The starting design was a 65-residue minibinder that sat against the copper chaperone PCu(A)C from Rhodobacterales, pairing one strand with a target strand and laying two helices on the adjoining surface.

Target sequence: MKQFFLALLGAIALSGAAHAHSVKKNTLEIIHPHINEPFAGAKSAAAYMAISNEGATADRLIAIETTAAKKTTLHTTDHGSDGVARMQPVAGIEIPPGETVNLEPGGLHVMLMGLTAPLKEGDMVSATFHFEQAGAVTVEFMVDPTDGVDHSKMGH

Starting binder sequence: SDYIIYREGNILYLIVDGKLYRLEPDDEFFELIEEEEDSEEYLHNTARQAFYEVLGDEYPSFVAQ

Here is the predicted structure of the unmutated complex.
């Protein structure tokens, strides 16, 4: 029977945690793709990562697809001079040659809208990234613990 | 921390620590939430998440819970 023949150890050795949880396609590397665990009852979540391009030509992330949400969009945050923040979809994210583009809170991000199931720390969410040049690549988002933005400010 | 979130039209409002914040979400935000059975609770929690993503580190006090 093959139930314990180190498949568990192989899985540990293959864990993205040891590799900074990255995925490569052609000259691109998608680094630490993750979703911050959404608040209980939320129907949206944001995903973040860094994307590096070691190639000689630019590429462009144009779409992400996953069954974990009804709609997945690339977004930026626009802080209007009128005092209203606006979540704005973008058609794509360019990754210039030799550069790394960060998707991070308050900036560029992936928005998963209409979550089809709750997301909990430790979950892995499969998605397909579509790049103009590199084409399709399967990426696993790790659901990270809710950023401890801060637990201790209660009662300050 | 104490905070209030409410909706008026297509704008979400957050009041926390005596400050008012306003967020216009993506066009489909409300449509997707209103398809849910408990839409008021889902709106509240989803709006809280949206404010967190937009404000980044500015508002740790309403996120910590």
């Amino acid at each position: 029977m093959k139930q314990f023949f180190l498949a568990l150890l192989g899985a540990i050795a293959l864990s993205g945690a040891a590799h900074a949880h990255s995925v490569k396609k052609n000259t691109l590397e998608i680094i630490h793709p993750h979703i911050n665990e959404p608040f209980a009852g939320a129907k949206s979540a944001a995903a973040y990562m860094a994307i590096s391009n070691e190639g000689a030509t630019a590429d462009r992330l144009i779409a992400i697809e996953t069954t974990a949400a009804k709609k997945t969009t690339l977004h930026t945050t626009d802080h209007g001079s009128d005092g209203v923040a606006r979540m704005q979809p973008v058609a794509g994210i360019e990754i210039p040659p030799g550069e790394t583009v960060n998707l991070e809170p308050g900036g560029l991000h992936v928005m998963l809208m209409g979550l089809t199931a709750p997301l909990k720390e430790g979950d892995m969410v499969s998605a397909t990234f579509h790049f103009e040049q590199a084409g399709a690549v399967t990426v696993e988002f790790m659901v990270d613990p809710t950023d401890g933005v801060d637990h201790s400010k209660m009662g300050h | 921390s104490d905070y209030i979130i409410y909706r008026e039209g297509n704008i979400l409002y957050l009041i926390v620590d005596g400050k008012l914040y306003r967020l216009e979400p993506d066009d489909e935000f409300f449509e997707l939430i209103e398809e849910e059975e408990d839409s008021e609770e889902y709106l509240h929690n989803t709006a809280r998440q949206a404010f967190y993503e937009v404000l980044g580190d500015e508002y740790p006090s309403f996120v910590a819970q």

Every structure and every effect on binding described here was predicted by computer, and none was measured.

On the binder's third strand, Arg22 and Glu24 made backbone hydrogen bonds to target Ala85, while Glu24 also bonded to target Met87 and formed a salt bridge with target Arg86. Around the first helix, Leu32 rested on target Met113, and glutamates paired with target Lys70 and Lys71. The second helix followed the target loop from Pro38 to Lys43 and reached target Tyr48. Each mutant was built on the best design so far, called the working design, and judged against it.

The first mutant combined Leu32 to Val, Glu53 to Ile and Pro60 to Asp, and was expected to make little difference to binding. Val32 still reached target Met113, and Asp60 only grazed the target. Ile53 gave up the glutamate's hydrogen bond to target Tyr48 but added contacts with target Met87, His109 and Met111, so nonpolar packing may have offset the lost bond. The starting design stayed in place.

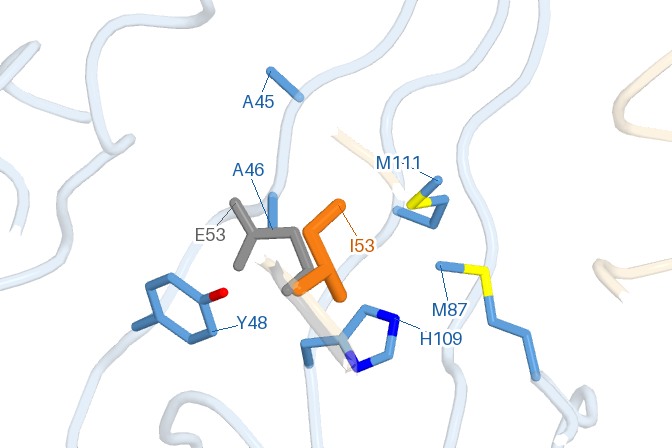
Glu53 to Ile, with the old side chain in gray, the new one in orange and target residues, including Tyr48, Met87, His109 and Met111, in blue. These views use one predicted model apiece and draw its polar contacts as dashes; the discussion ignores those that don't recur across predictions.

Arg22 to Phe, Arg48 to Gly and Gln49 to Tyr were together expected to hurt badly. Arg22 had lain against target Val84, and Arg48 and Gln49 against target Phe39, whose backbone Gln49 also hydrogen bonded. The mutant could not be placed reliably, leaving its contacts unknown. Glycine removes a side chain and tends to loosen a helix, so a weaker hold on the target loop was one plausible cause.

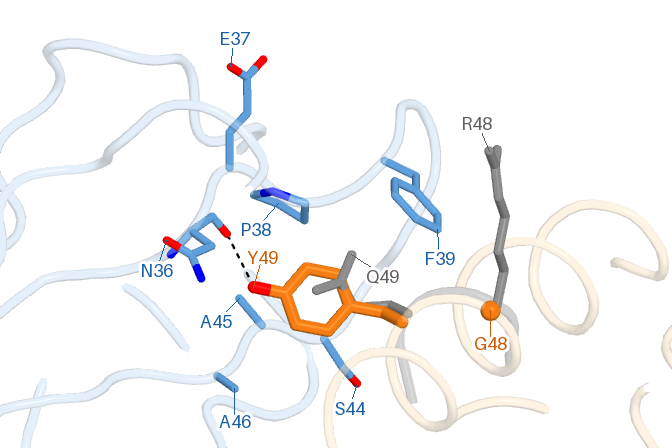
Gln49 to Tyr and Arg48 to Gly, shown with target Pro38, Phe39 and Ser44.

Tyr42 to Phe with Ala64 to Glu was expected neither to help nor to hurt, and was not kept. Either ring at position 42 leaned on target Lys43, suggesting that the hydroxyl mattered little. Glu64, in the binder's tail, merely brushed target Met154.

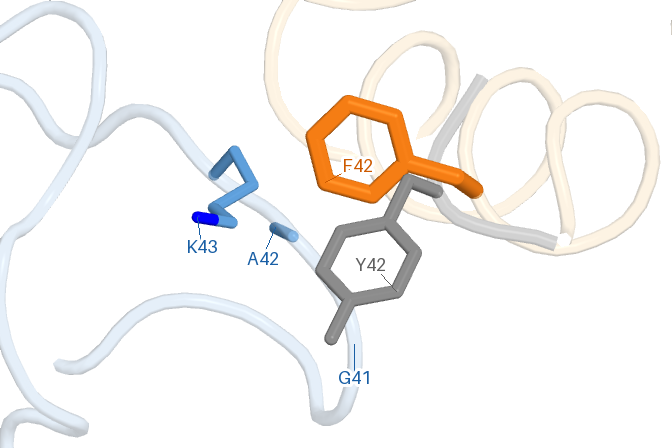
Tyr42 to Phe beside target Gly41, Ala42 and Lys43.

The next mutant, Leu23 to Met, Glu36 to His and Glu53 to Tyr, was expected to hurt severely. It disturbed Leu23's packing on target Ala85, Glu36's salt bridge to target Lys70 and Glu53's hydrogen bond to target Tyr48 all at once. No trustworthy arrangement of the complex emerged, and the damage could not be assigned to one substitution.

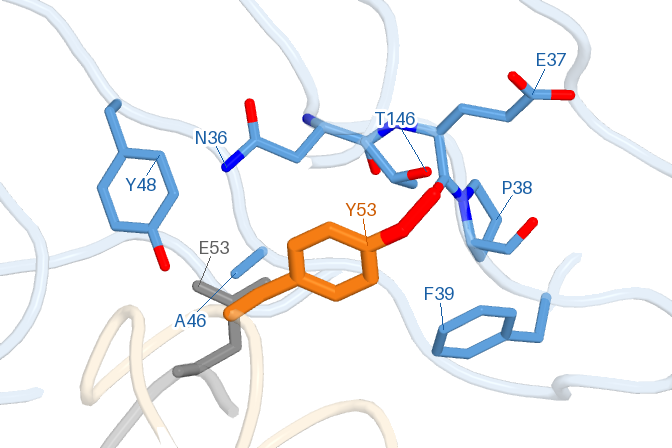
Glu53 to Tyr, shown with target Phe39, Ala46 and Tyr48.

Changing Glu24 to Arg and Phe29 to Tyr was also expected to hurt greatly. Phe29 had scarcely met target Met113, whereas Glu24 had paired with target Arg86. The mutant's position was uncertain, but putting a positive charge opposite that arginine seemed the likelier problem.

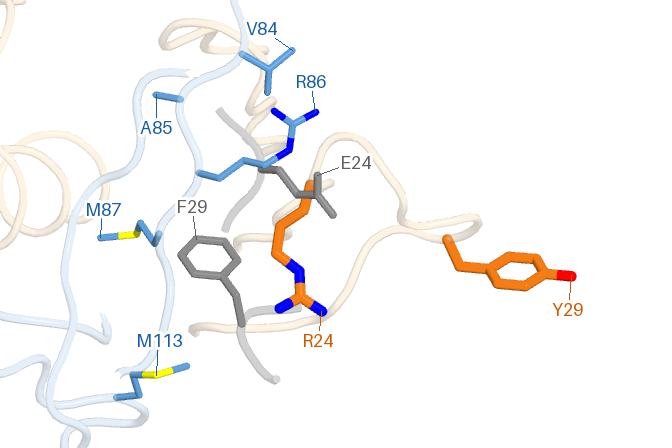
Glu24 to Arg and Phe29 to Tyr, overlaid on the earlier design's pose, with target Arg86, Met87 and Met113.

Glu8 to Arg, Glu36 to Gln and Ala50 to Glu were expected to help. Ala50 had hardly reached target Met87. The longer Glu50 packed against target Met87 and Met111 and hydrogen bonded to target Ser44, as suits a side chain with a nonpolar stem and a polar tip. Gln36 lost the salt bridge to target Lys70, and position 8 stayed off the interface. Glu50 was thus the likeliest source of the gain, though it was not tested alone. All three substitutions entered the working design.

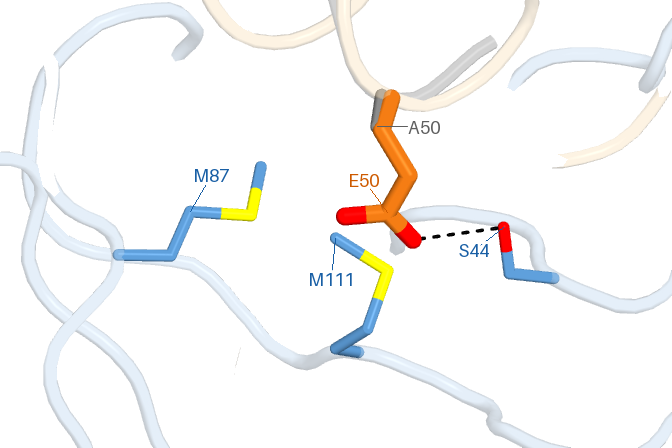
Ala50 to Glu among target Ser44, Met87 and Met111.

On this new background, Glu24 to Thr with Glu53 to Arg was expected to hurt a great deal. The substitutions removed the carboxylates that had engaged target Arg86 and Tyr48, and the model found no convincing placement for the binder. Losing polar anchors on both the strand and the second helix may have been too much.

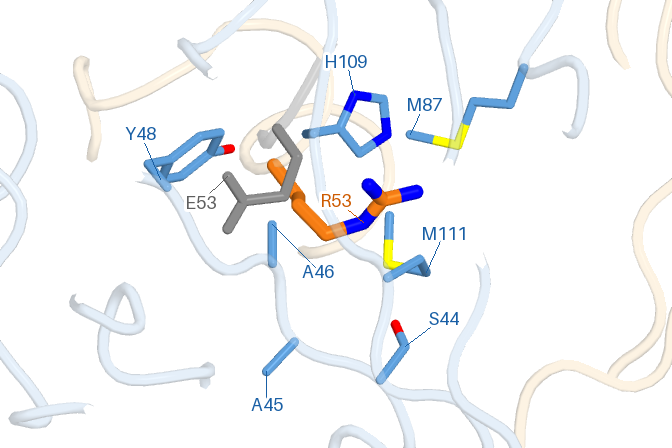
Glu53 to Arg, superimposed on the earlier design's pose, with target Ala46, Tyr48 and Met111.

A mutant carrying Leu12 to Ile, Leu32 to Phe and Tyr52 to Arg was expected to hurt sharply. Position 12 lay outside the interface. Phe32 spread from target Met113 onto target Lys70 and Gly114, while Arg52 kept the tyrosine's contact with target Phe39 and added hydrogen bonds to the backbone of target Asn36 and Glu37. Some contacts vanished elsewhere, including Glu35's salt bridge to target Lys70, but these changes did not readily explain so large a setback.

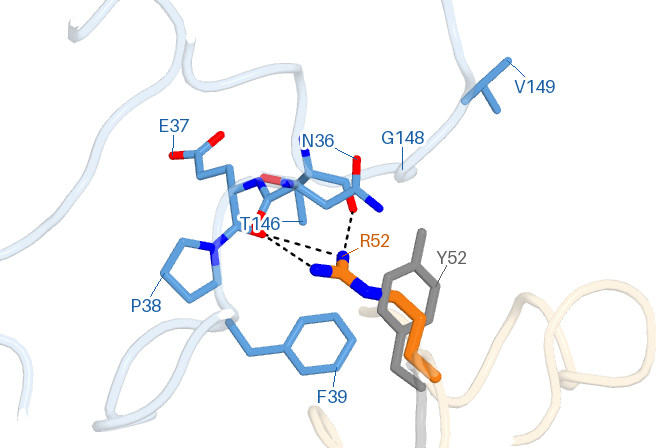
Tyr52 to Arg near target Asn36, Glu37 and Phe39.

Thr46 to Glu, Gln49 to Leu and Glu53 to Val, all in the second helix, were expected to hurt. Glu46 gained hydrogen bonds to target Ser44, but Glu50 lost its own, as though the two competed. Leu49 and Val53 found nonpolar contacts yet could not make the old side-chain hydrogen bonds to the backbone of target Phe39 and to target Tyr48. The new packing apparently fell short of repaying those losses.

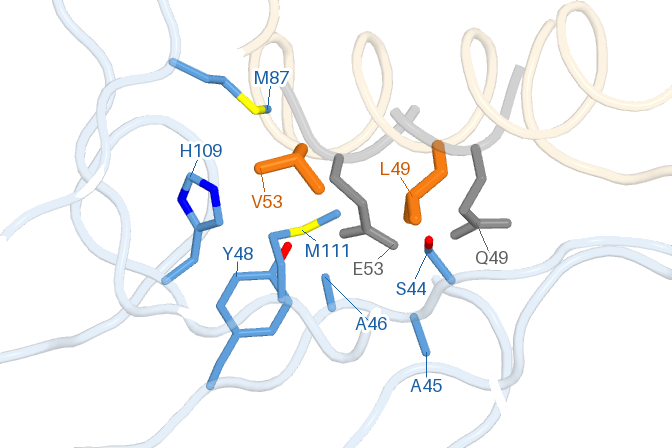
Glu53 to Val and Gln49 to Leu, with target Ser44, Tyr48, Met87 and Met111.

Pairing Arg22 to Asn with Tyr42 to Trp was expected to hurt heavily. Asn22 preserved the backbone bond to target Ala85 and the contact with target Val84, losing only target Gly83, and Trp42 lay on target Lys43 as tyrosine had. Such small differences left the result unexplained.

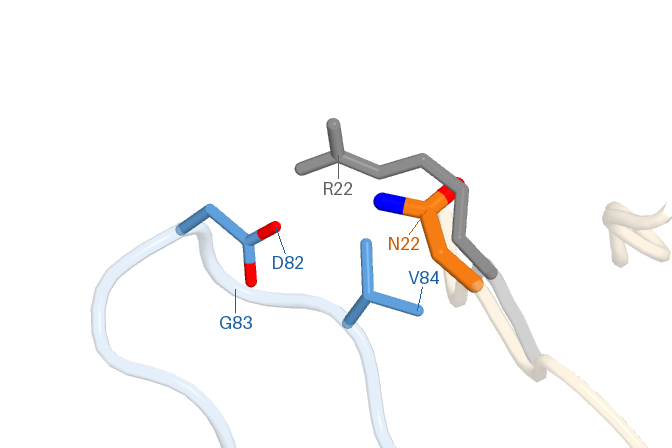
Arg22 to Asn alongside target Asp82, Gly83 and Val84.

Next came Glu53 to Tyr, Val54 to Leu and Gln65 to Leu, which were expected to hurt. Tyr53 hydrogen bonded to the backbone of target Ala46 instead of to target Tyr48, and settled on target Met111. Leu54 left target Thr77 and Met87 for target Ala85, while Leu65 made no lasting contact. Glu50 lost its packing on target Met87 and Met111, suggesting that the larger side chains had crowded a patch that already fitted.

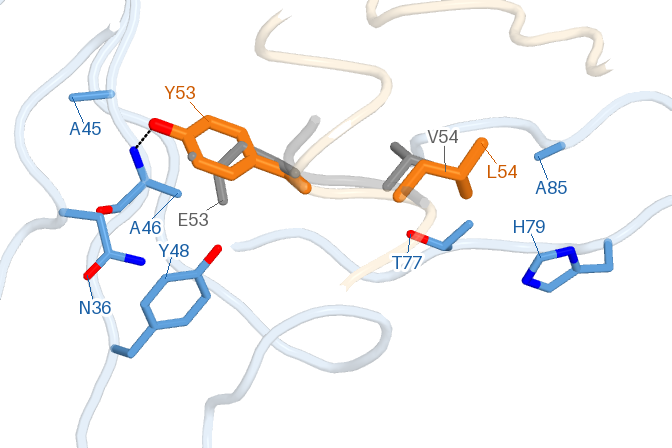
Glu53 to Tyr and Val54 to Leu, with target Ala46, Tyr48, Thr77 and Ala85.

The combination of Pro25 to Ala, Leu32 to Phe and Thr46 to Val was expected to help, and it became the working design. Where leucine had touched only target Met113, Phe32 also covered target Lys70, Lys71 and Gly114; methionine and the hydrocarbon stems of lysines make a good bed for a ring. Val46 traded a hydrogen bond to the backbone of target Lys43 for packing on target Ser44, and position 25 remained marginal. The binder shifted, bringing Leu23 and Phe29 onto target Met87 and breaking Glu35's salt bridge. Since Phe32 had also appeared in a much poorer mutant, its value probably depended on the accompanying substitutions.

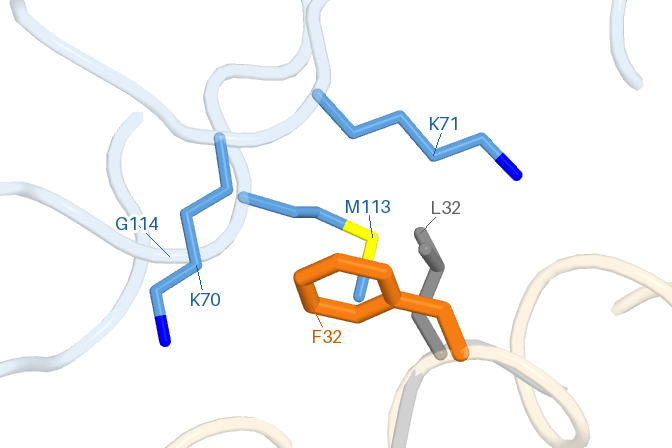
Leu32 to Phe, with the old binder laid onto the new pose, beside target Lys70, Lys71, Met113 and Gly114.

Glu24 to Asp, Phe29 to Leu and Gln49 to Lys were expected to hurt markedly. No dependable structure resulted, so only the old contacts offered clues. Aspartate kept the charge but may have been too short for target Arg86. Leucine offered less surface to target Met87, Met111 and Met113, all of which Phe29 had touched, and lysine may have been a poor replacement for the amide bonded to the backbone of target Phe39.

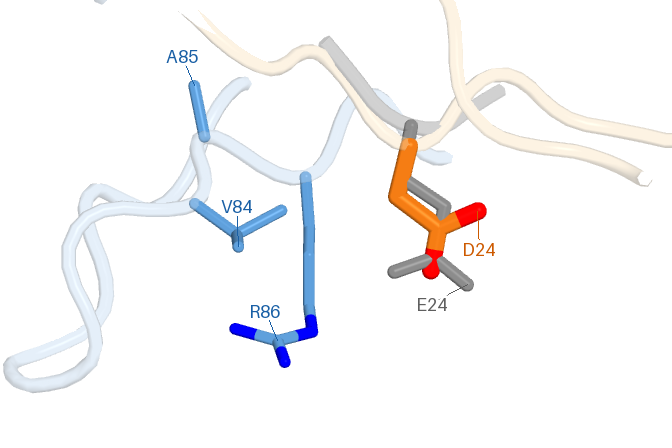
Glu24 to Asp, shown with target Val84, Ala85 and Arg86.

Taken together, Leu55 to Phe and Tyr59 to Leu were expected to help. Neither position had been in steady contact with the target. Phe55 now reached target His79 and Ala85, and neighboring Val54 gained a contact with target Thr77, while Leu59 stayed clear. The ring probably extended the packed surface beside the paired strands, although an indirect effect of Leu59 remained possible. Both were carried forward.

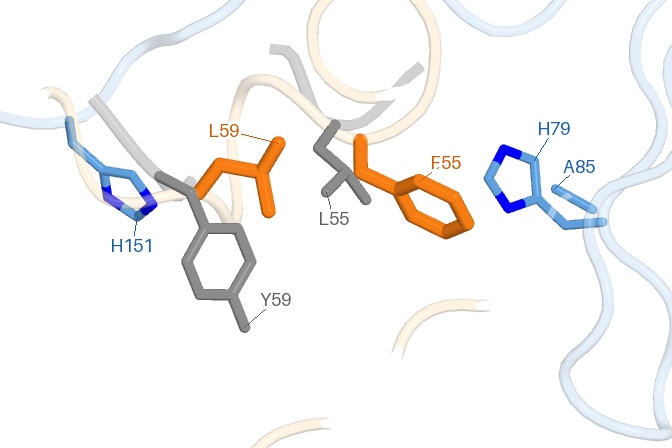
Leu55 to Phe and Tyr59 to Leu, with target His79, Ala85 and His151.

Tyr42 to Phe, this time with Tyr52 to Pro, was expected to hurt badly. Position 52 lost its contact with target Val149, and the binder moved. Phe42 gained contacts with target Ser44, Met113 and Gly114, but Leu23, Ile33 and Gln49 came away from target Met87, Met113 and Pro38, respectively. Because Phe42 had been tolerated earlier, suspicion fell on proline, which lacks the backbone hydrogen needed within a helix.

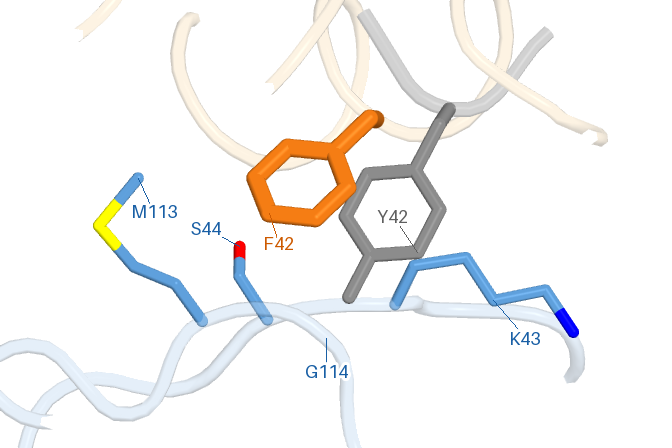
Tyr42 to Phe, with the old binder laid onto the new pose, near target Lys43, Ser44, Met113 and Gly114.

The mutant with Glu28 to Gln, Glu53 to Ile and Asp57 to Tyr was expected to hurt severely. Gln28 lost the salt bridge to target Lys71, and Ile53 again exchanged the bond to target Tyr48 for packing. Tyr57 removed a negative charge near target Asp150 but made no stable contact of its own. Ile53 had been tolerated in the first mutant, so the lost salt bridge may have mattered, alone or with the other changes.

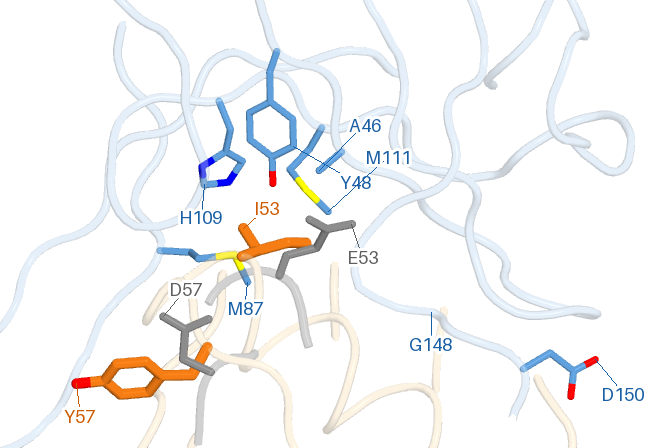
Glu53 to Ile and Asp57 to Tyr, with target Tyr48, His109, Met111 and Asp150.

The best design overall was therefore the one completed by Leu55 to Phe and Tyr59 to Leu. It also carried Glu8 to Arg, Pro25 to Ala, Leu32 to Phe, Glu36 to Gln, Thr46 to Val and Ala50 to Glu. Its interface was modelled with confidence, and it was predicted to bind far better than the start.

Final binder sequence: SDYIIYRRGNILYLIVDGKLYRLEADDEFFEFIEEQEDSEEYLHNVARQEFYEVFGDELPSFVAQ

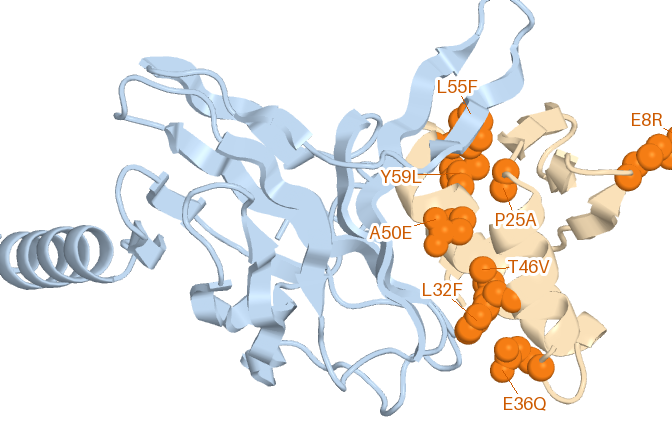
The whole final complex, with the target in pale blue, the binder in pale orange and side chains that differ from the start as orange spheres.

Against this target, the predictions favored a binder whose residues 22 to 24 paired with the target strand around Ala85, with arginine at 22 and glutamate at 24 facing target Arg86. They favored nonpolar cover for target Met87, Met111 and Met113, supplied by binder Leu23, Phe29, Phe32, Ile33 and Val54, and a ring at 55 reaching target His79. Around that core they favored long polar side chains with specific partners: Glu28 for target Lys71, Gln49 for the backbone of target Phe39, Glu50 for target Ser44 and Glu53 for target Tyr48.

Because every mutant carried several substitutions, preferences at single positions remained inferences. Still, every mutant that replaced binder Arg22, Glu24 or Gln49 fared worse, and none that replaced Glu53 fared better. The predictions favored adding packing while keeping those polar anchors, and avoiding a positive charge opposite target Arg86 or a proline or glycine within the second helix.